The target is the PH domain of human oxysterol-binding protein-related protein 9.

Target sequence: ASIMEGPLSKWTNVMKGWQYRWFVLDYNAGLLSYYTSKDKMMRGSRRGCVRLRGAVIGIDDEDDSTFTITVDQKTFHFQARDADEREKWIHALEETIL

Starting nanobody, numbered sequentially along the chain like the target: QVQLQESGGGLVQAGGSLRLSCAASGTSIINYVAGWYRQAPGKERELVASITPGGSTDYADSVKGRFTISRDNAKNTVYLQMNSLKPEDTAVYYCAVARAAYRDSPRGKKYWGQGTQVTVSS

In silico complex, binder last:
């Protein structure tokens, strides 16, 4: 398949915390897009995106459900439902970056 | 370590106004992001308003135009002016602060007050 999609939480800021988003990874475009819900994704109402060219994936030793993407000296923080879901996302992202 | 003390809550009729204060001690909060949250019975705590050290503000849609967050760094205090109050504004209101330098990191620590009750009668 040319895309992967599903829910993750994204860190927005210390006051708002983790916010649920629906993510769409486009393997061919190297683009990770996110929407406030799956319904918003179906309507094409995108909340934001991350271009993955040159991105680096990071993990937290103390939390097996979180990971980061660093690109252009900016770090985005994500939280999956569990460690298995994190692994799926990391694997897909690494394939896309390669 | 930061300690926060809220005051100014109480009972008020719909359409009325209240001003909440959050006095900080233990350290200056000049370089902190500050915010007010509220929690009604049976509901999750929600962010109502926030203010950065530079004075940028953000508000929940439900309170825009009615509530104003402000800060007085000389008094180490954050305020919430609540106008045109509605019964649905009834909640315990909590003040919170976090260092601005850690705003974009989930590892930043947030410090909380104990809360002050606001009750808006119809």
């Amino acid at each position: 398949a040319s895309i992967m999609e599903g829910p993750l939480s994204k860190w927005t800021n210390v006051m708002k915390g983790w916010q649920y988003r629906w993510f769409v990874l486009d393997y061919n475009a190297g683009l990770l897009s996110y929407y406030t819900s799956k319904d918003k994704m179906m309507r094409g109402s995108r909340r934001g995106c991350v271009r993955l060219r040159g991105a680096v994936i990071g993990i937290d030793d103390e939390d097996d459900s979180t990971f980061t993407i660093t690109v252009d000296q900016k770090t985005f923080h994500f939280q999956a439902r569990d460690a298995d879901e994190r692994e799926k996302w990391i694997h897909a992202l690494e394939e896309t970056i390669l | 370590q930061v300690q926060l003390q809220e005051s100014g809550g109480g009972l008020v009729q719909a359409g009325g106004s209240l001003r909440l204060s959050c006095a900080a001690s233990g350290t200056s909060i000049i370089n902190y992001v500050a915010g007010w949250y509220r929690q009604a019975p049976g509901k999750e705590r929600e962010l109502v308003a926030s203010i950065t050290p530079g004075g940028s503000t953000d508000y929940a849609d439900s309170v825009k135009g009615r509530f104003t967050i402000s800060r007085d760094n000389a008094k180490n205090t954050v305020y919430l002016q609540m106008n045109s109050l509605k019964p649905e504004d009834t909640a315990v209101y909590y003040c919170a602060v976090a260092r601005a330098a850690y705003r974009d990191s989930p590892r930043g620590k947030k410090y909380w007050g104990q809360g002050t009750q606001v009750t808006v009668s119809s």

All structures and binding effects described here are computational predictions, and none comes from an experiment.

## Design 1: D58S and D104T

Q: What happens when the binder receives D58S in CDR2 and D104T in CDR3?

A: The design ranks far worse than the starting nanobody, which remains the parent sequence (the best design so far). D58 forms a salt bridge with target K16, while D104 only brushes target W11, T12 and H77. The variant cannot be placed reliably on the target. Losing the charge pair is a plausible cause, but the substitutions are not tested separately.

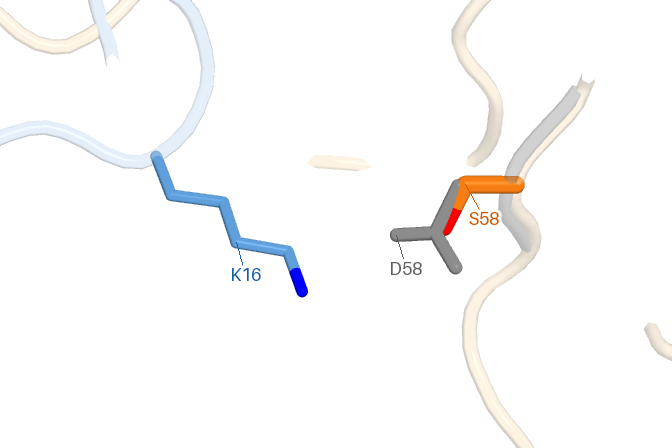
D58S near target K16, laid onto the parent's pose, with the old side chain gray, the new one orange and target residues blue. The close-ups each come from a single predicted structure, whose polar contacts are dashed; the discussion ignores those that don't recur across predictions.

## Design 2: S105A

Q: How does S105A in CDR3 affect the design?

A: Predicted affinity falls, and the parent sequence is kept. S105 lies at the edge of target W11 and H77, and with alanine the binding mode becomes uncertain. Such light contacts explain little, though the lost hydroxyl suggests that this part of the loop prefers a polar side chain.

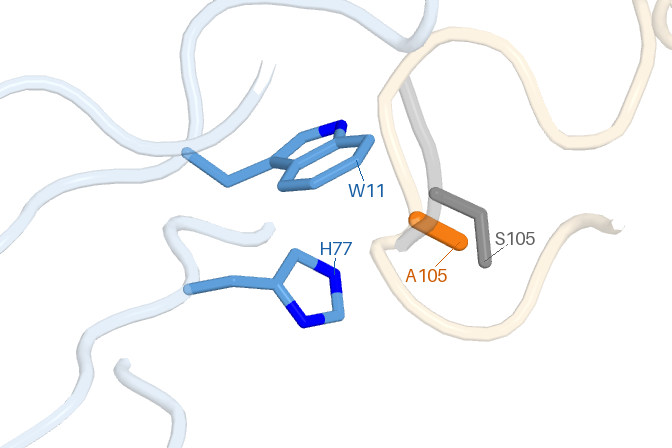
S105A with target W11 and H77.

## Design 3: R103D and D104N

Q: What do the neighboring CDR3 substitutions R103D and D104N do together?

A: They are expected to enhance affinity, and both enter the parent sequence. Like the arginine, D103 rests against target N13 and uses its backbone to hydrogen-bond with target W11 and the backbone of V14. It also adds a hydrogen bond to the V14 backbone, which suits a short side chain that can accept one. N104 keeps the same faint contacts as before. Elsewhere, binder S50 settles against target M15 and binder K110 against V14. The added bond may contribute, but the gain belongs to the pair.

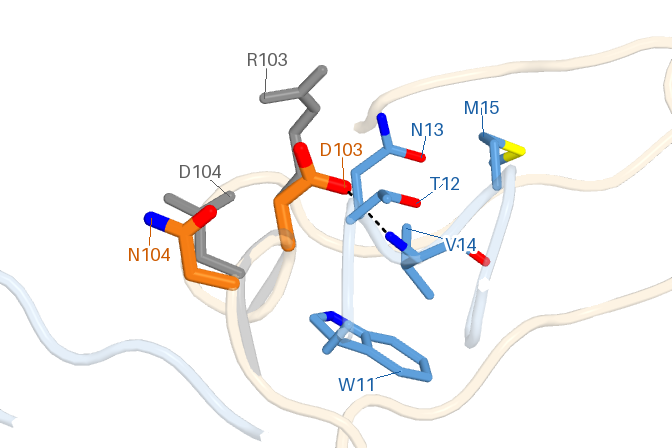
R103D and D104N with target W11, T12, N13, V14 and M15.

## Design 4: I29L

Q: What is the effect of I29L in CDR1?

A: Predicted affinity is essentially unchanged, so the substitution is not adopted. Neither isoleucine nor leucine makes lasting contact with the target, and exchanging such similar hydrophobic residues away from the interface probably disturbs little.

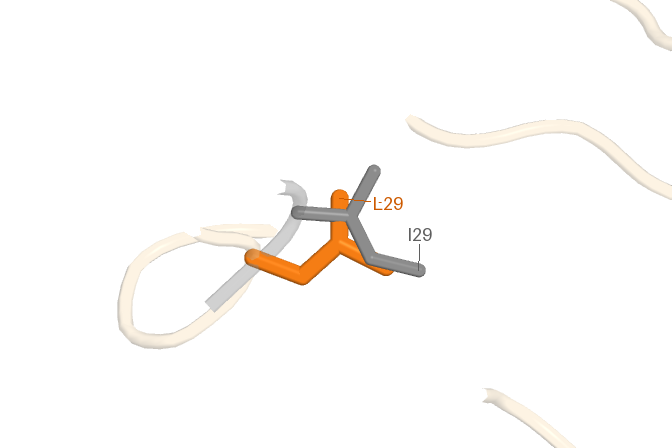
I29L, with no target residue near enough to draw.

## Design 5: A98H

Q: How does the binder respond to A98H, near the start of CDR3?

A: It ranks much worse, and A98 stays. The alanine's methyl group sits against target V14, a close fit between small nonpolar side chains. With histidine, no dependable complex is predicted. The larger, more polar ring probably crowds the space that V14 occupies.

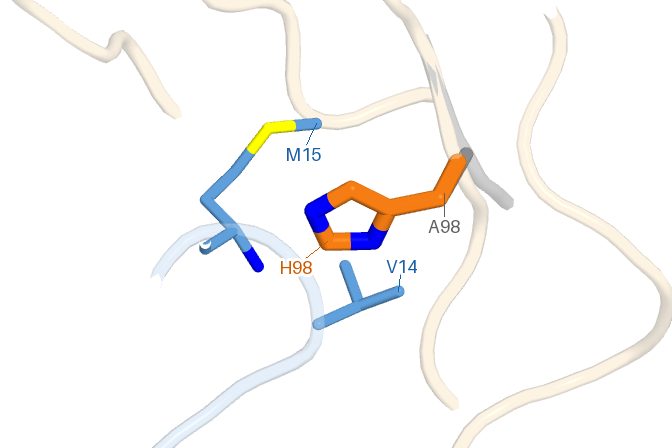
A98H laid onto the parent's pose, with target V14 and M15.

## Design 6: P106I

Q: What follows from P106I in CDR3?

A: It is expected to reduce affinity sharply and is dropped. P106 nestles against W11, W18 and H77, aromatic residues on the target's strands, whereas the isoleucine variant has no well-defined placement. Proline both stacks well on aromatic rings and restrains the backbone, so hydrophobicity alone appears insufficient here.

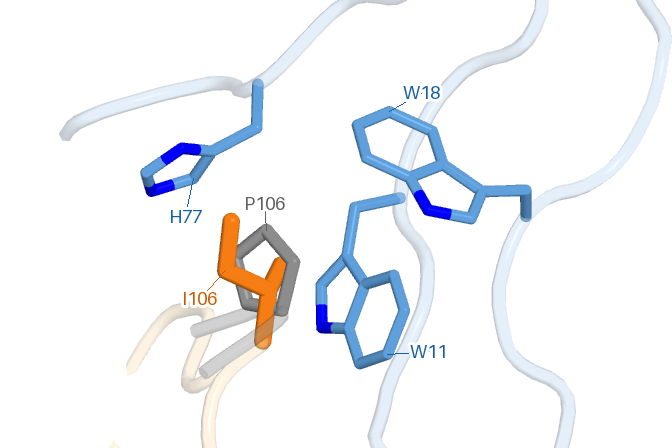
P106I with target W11, W18 and H77.

## Design 7: D103G

Q: What does D103G do in CDR3?

A: Predicted affinity falls steeply, and the parent sequence keeps D103. The aspartate ties the loop to target W11, N13 and V14, and with glycine the complex becomes uncertain. Glycine could in principle make the same backbone bonds, but it has no side chain to lean on N13 and is far more flexible. Since arginine also supports the complex, the likely problem goes beyond the loss of negative charge.

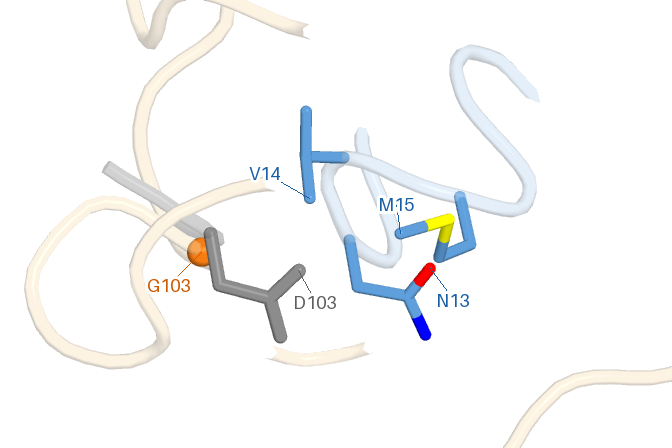
D103G with target N13, V14 and M15.

## Design 8: P106D

Q: How does P106D compare with the parent sequence?

A: This CDR3 variant ranks far worse and is set aside. Proline's fit against target W11, W18 and H77 gives way to an unreliable binding mode. A carboxylate is probably costly to bury against tryptophans, and aspartate, like isoleucine, lacks proline's constraining ring.

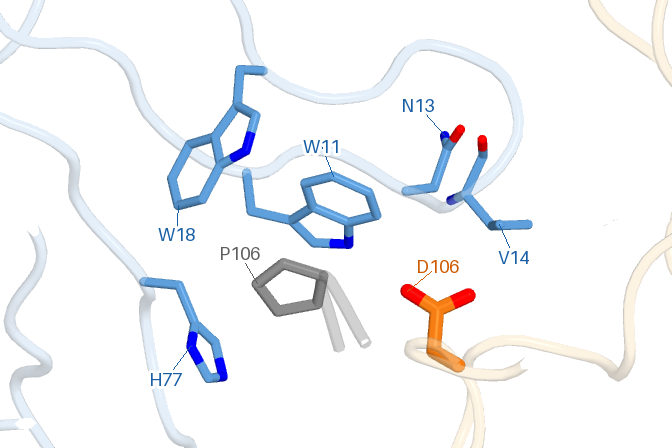
P106D laid onto the parent's pose, with target W11, N13, V14, W18 and H77.

## Design 9: S105D

Q: What comes of S105D in CDR3?

A: It is expected to help and joins the parent sequence. Where serine grazes target W11 and H77, aspartate grazes only W11, so its own contacts do not explain the gain. Next door, binder N104 acquires a hydrogen bond to the backbone of target T75, while binder K110 stops packing against V14. Aspartate may help shape the loop, which would fit the poorer result with nonpolar alanine.

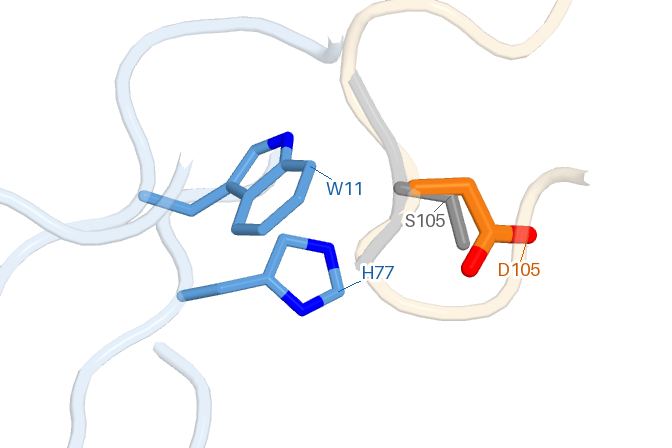
S105D with target W11 and H77.

## Design 10: I29L

Q: What does I29L in CDR1 do in the current parent sequence?

A: The design ranks about level with its parent, and I29 is retained. As before, neither side chain engages the target consistently, so the altered CDR3 does not appear to make this exchange matter.

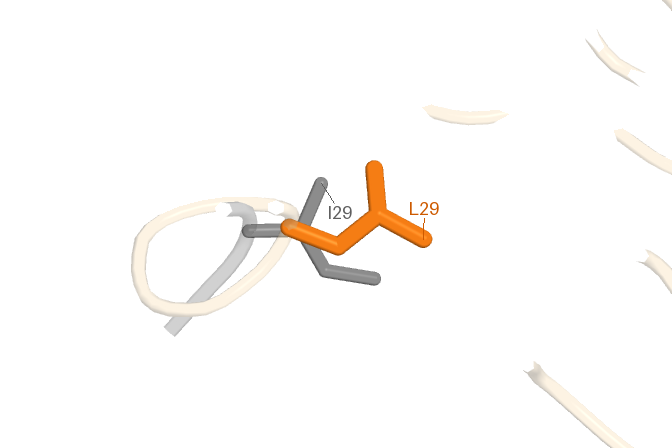
I29L, with no target residue within drawing range.

## Design 11: S50G and P106K

Q: What is the result of pairing S50G in CDR2 with P106K in CDR3?

A: The pair is expected to hurt considerably, and neither is kept. In the parent, S50 lies against target M15 and P106 against target W11, W18 and H77; the variant has no trustworthy placement. Earlier proline replacements make the long, charged lysine a likely culprit, but removing the side chain beside M15 may also count.

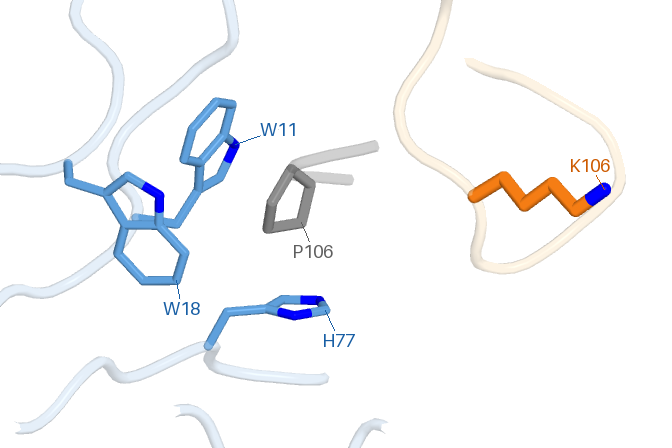
P106K laid onto the parent's pose, with target W11, W18 and H77.

## Design 12: R107K

Q: How does the design fare with R107K in CDR3?

A: Predicted affinity rises, and K107 is carried forward. R107 forms a salt bridge with target D60 in the starting nanobody, but only skims it in the current parent. Lysine restores the bridge, although binder K110 loses a packing contact with target M15. Both side chains are positive, so the advantage probably lies in how lysine's charge reaches this acidic target loop.

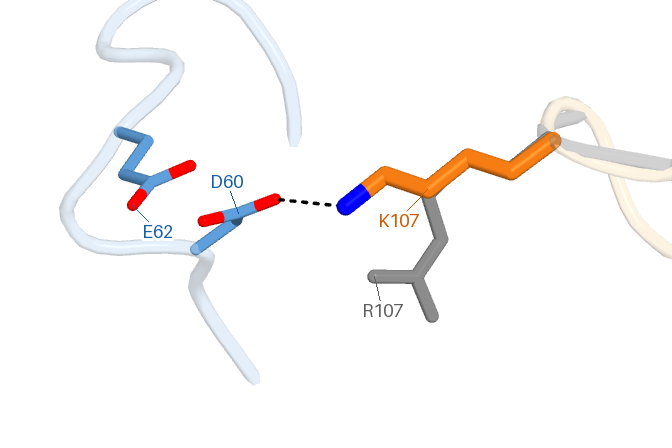
R107K with target D60 and E62.

## Design 13: D58I and D105I

Q: What happens with D58I in CDR2 and D105I in CDR3?

A: The design ranks far below the parent sequence, which stands. D58 pairs with target K16, D105 lightly touches target W11, and with both replaced the complex cannot be modelled with confidence. Isoleucine cannot form the salt bridge, and it puts a nonpolar group at 105, where alanine already fared poorly. Either substitution could be responsible.

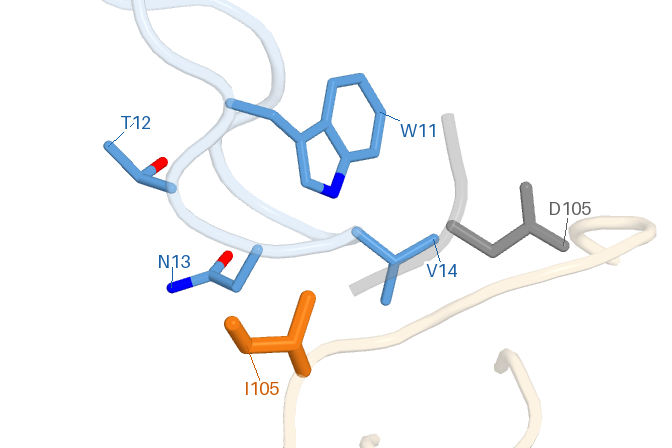
D105I laid onto the parent's pose, with target W11, T12, N13 and V14.

## Design 14: G35Y

Q: What effect does G35Y in CDR1 have?

A: A large drop in affinity is predicted, so G35 stays. The glycine makes only slight contact with target M15, and the tyrosine variant finds no convincing binding mode. Glycine's value may be the room it leaves, since an aromatic ring here would probably compete with M15 for space.

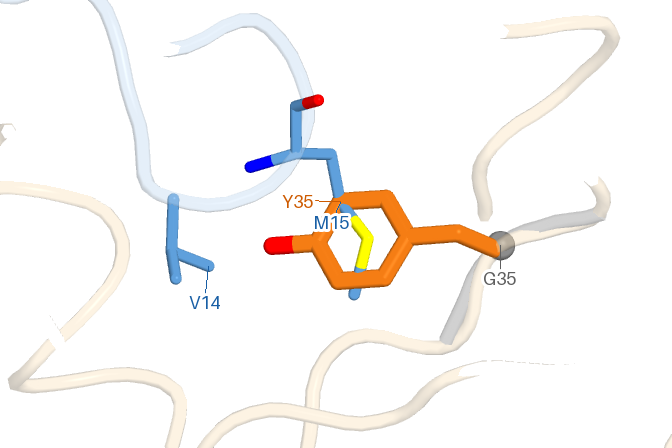
G35Y laid onto the parent's pose, with target V14 and M15.

## Design 15: A34V

Q: And what of A34V, one position earlier in CDR1?

A: It is expected neither to help nor to hurt appreciably, and is not retained. Valine, like alanine, has only marginal contact with target M15. Binder K110 regains its packing against M15 without a clear benefit. The position appears to tolerate a modest increase in size.

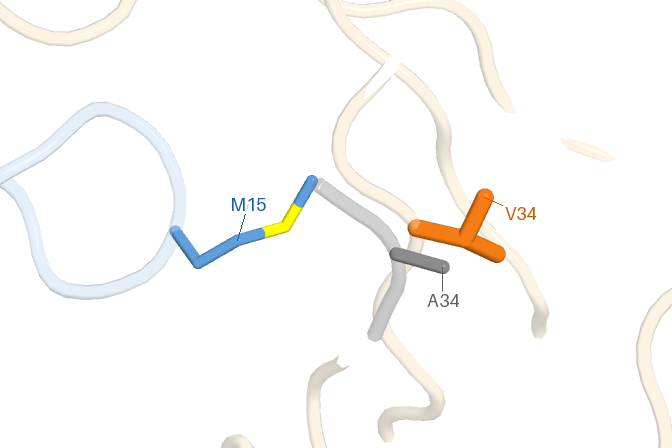
A34V with target M15.

## Design 16: K110W

Q: How does K110W, late in CDR3, change the prediction?

A: The variant ranks much worse and is discarded. K110 hydrogen-bonds to the backbone of target V14, while the tryptophan variant has no reliable position on the target. A slender, flexible lysine can bring its amino group to a backbone carbonyl, a reach that a bulky indole probably cannot reproduce.

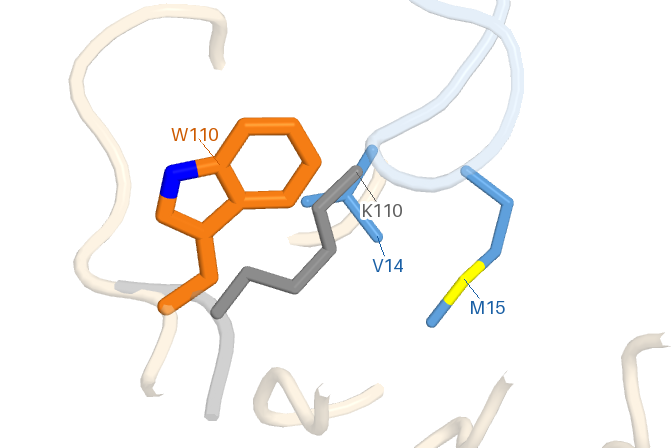
K110W with target V14 and M15.

## Design 17: P106E

Q: What does P106E in CDR3 bring?

A: Predicted affinity falls a long way, and proline remains. Its snug contact with target W11, W18 and H77 is replaced by an uncertain complex. Glutamate's extra length does not remedy the trouble seen with aspartate, again suggesting that this aromatic patch prefers a compact, rigid, uncharged partner.

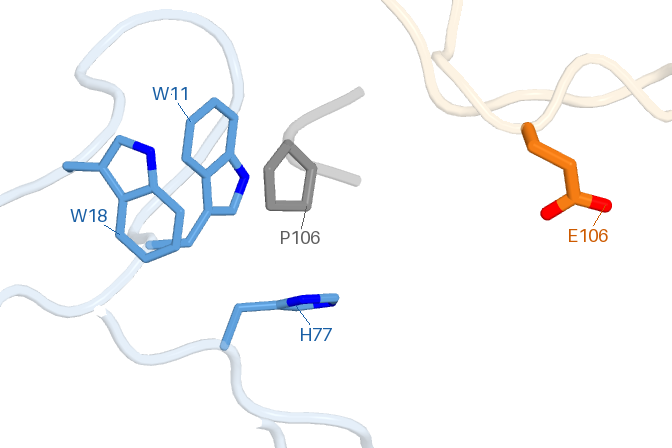
P106E laid onto the parent's pose, with target W11, W18 and H77.

## Design 18: A34L and A98I

Q: How do A34L in CDR1 and A98I in CDR3 work in combination?

A: They are expected to reduce affinity greatly, leaving the parent sequence unchanged. A34 just reaches target M15 and A98 sits against target V14, but the variant cannot be positioned with confidence. Crowding at 98 would agree with the histidine result. However, leucine at 34 is untested alone and may be too large even though valine is tolerated.

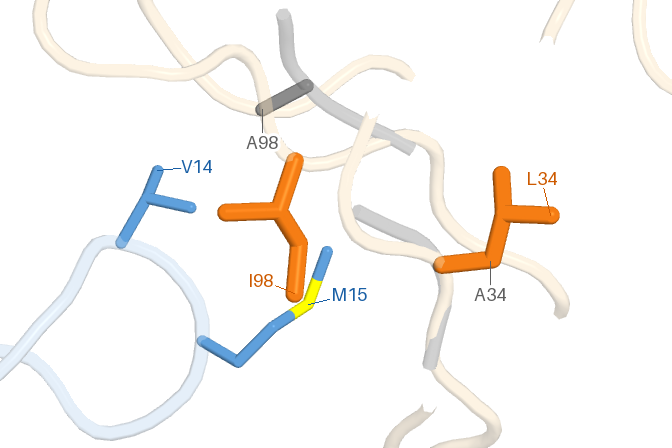
A98I and A34L laid onto the parent's pose, with target V14 and M15.

## Design 19: G108A

Q: What is the outcome of G108A in CDR3?

A: The design ranks better and becomes the parent sequence. Glycine has no persistent target contact, whereas alanine lightly touches target V14, and binder K110 again packs against M15. That K110 contact also returns with A34V without a gain, so it is unlikely to be the whole explanation. Alanine may also steady the loop by limiting backbone freedom.

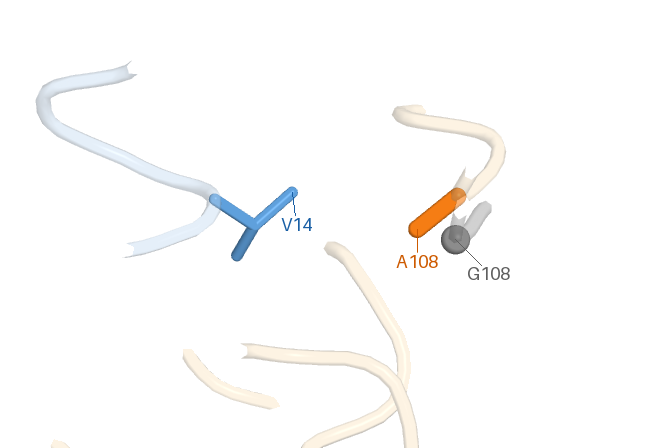
G108A with target V14.

## The resulting nanobody

The best design overall is Design 19, which carries R103D, D104N, S105D, R107K and G108A, all in CDR3. It ranks far better than the starting nanobody, and its interface is predicted with confidence.

Final sequence: QVQLQESGGGLVQAGGSLRLSCAASGTSIINYVAGWYRQAPGKERELVASITPGGSTDYADSVKGRFTISRDNAKNTVYLQMNSLKPEDTAVYYCAVARAAYDNDPKAKKYWGQGTQVTVSS

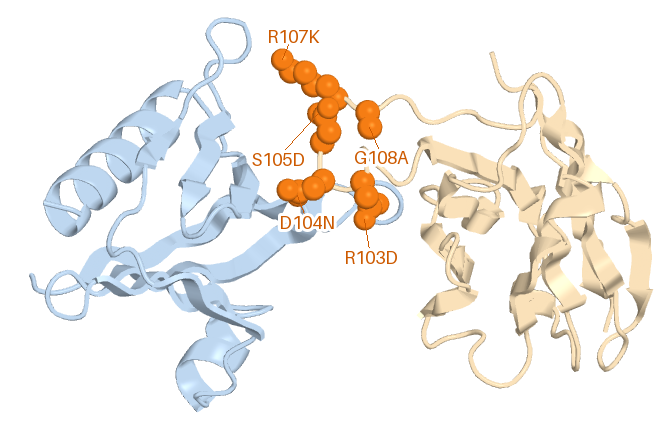
The whole final complex, with the target pale blue, the binder pale orange and side chains that differ from the start as orange spheres.

## What this target wants from a binder

The predictions favor a binder that cradles the target's N13 to K16 loop. Binder V33, Y37, L47, S50 and K110 surround M15, and Y37 hydrogen-bonds to its backbone. Small residues at binder positions 35 and 98 appear to leave room for M15 and V14, while D103 and K110 hydrogen-bond to the V14 backbone.

On the target's strands, the aromatic patch of W11, W18 and H77 favors proline at binder position 106. Beside it, N104 hydrogen-bonds to the T75 backbone and, through its own backbone, to H77. Aspartate at 105 and alanine at 108 are favored, perhaps for loop shape. Complementary charges complete the interface, with binder D58 meeting target K16 and binder K107 meeting target D60.

The predictions argue against replacing P106, adding bulk at 35, 98 or 110, and placing glycine at 103 or a nonpolar residue at 105. D58 also seems worth keeping, although it is only ever replaced alongside another substitution.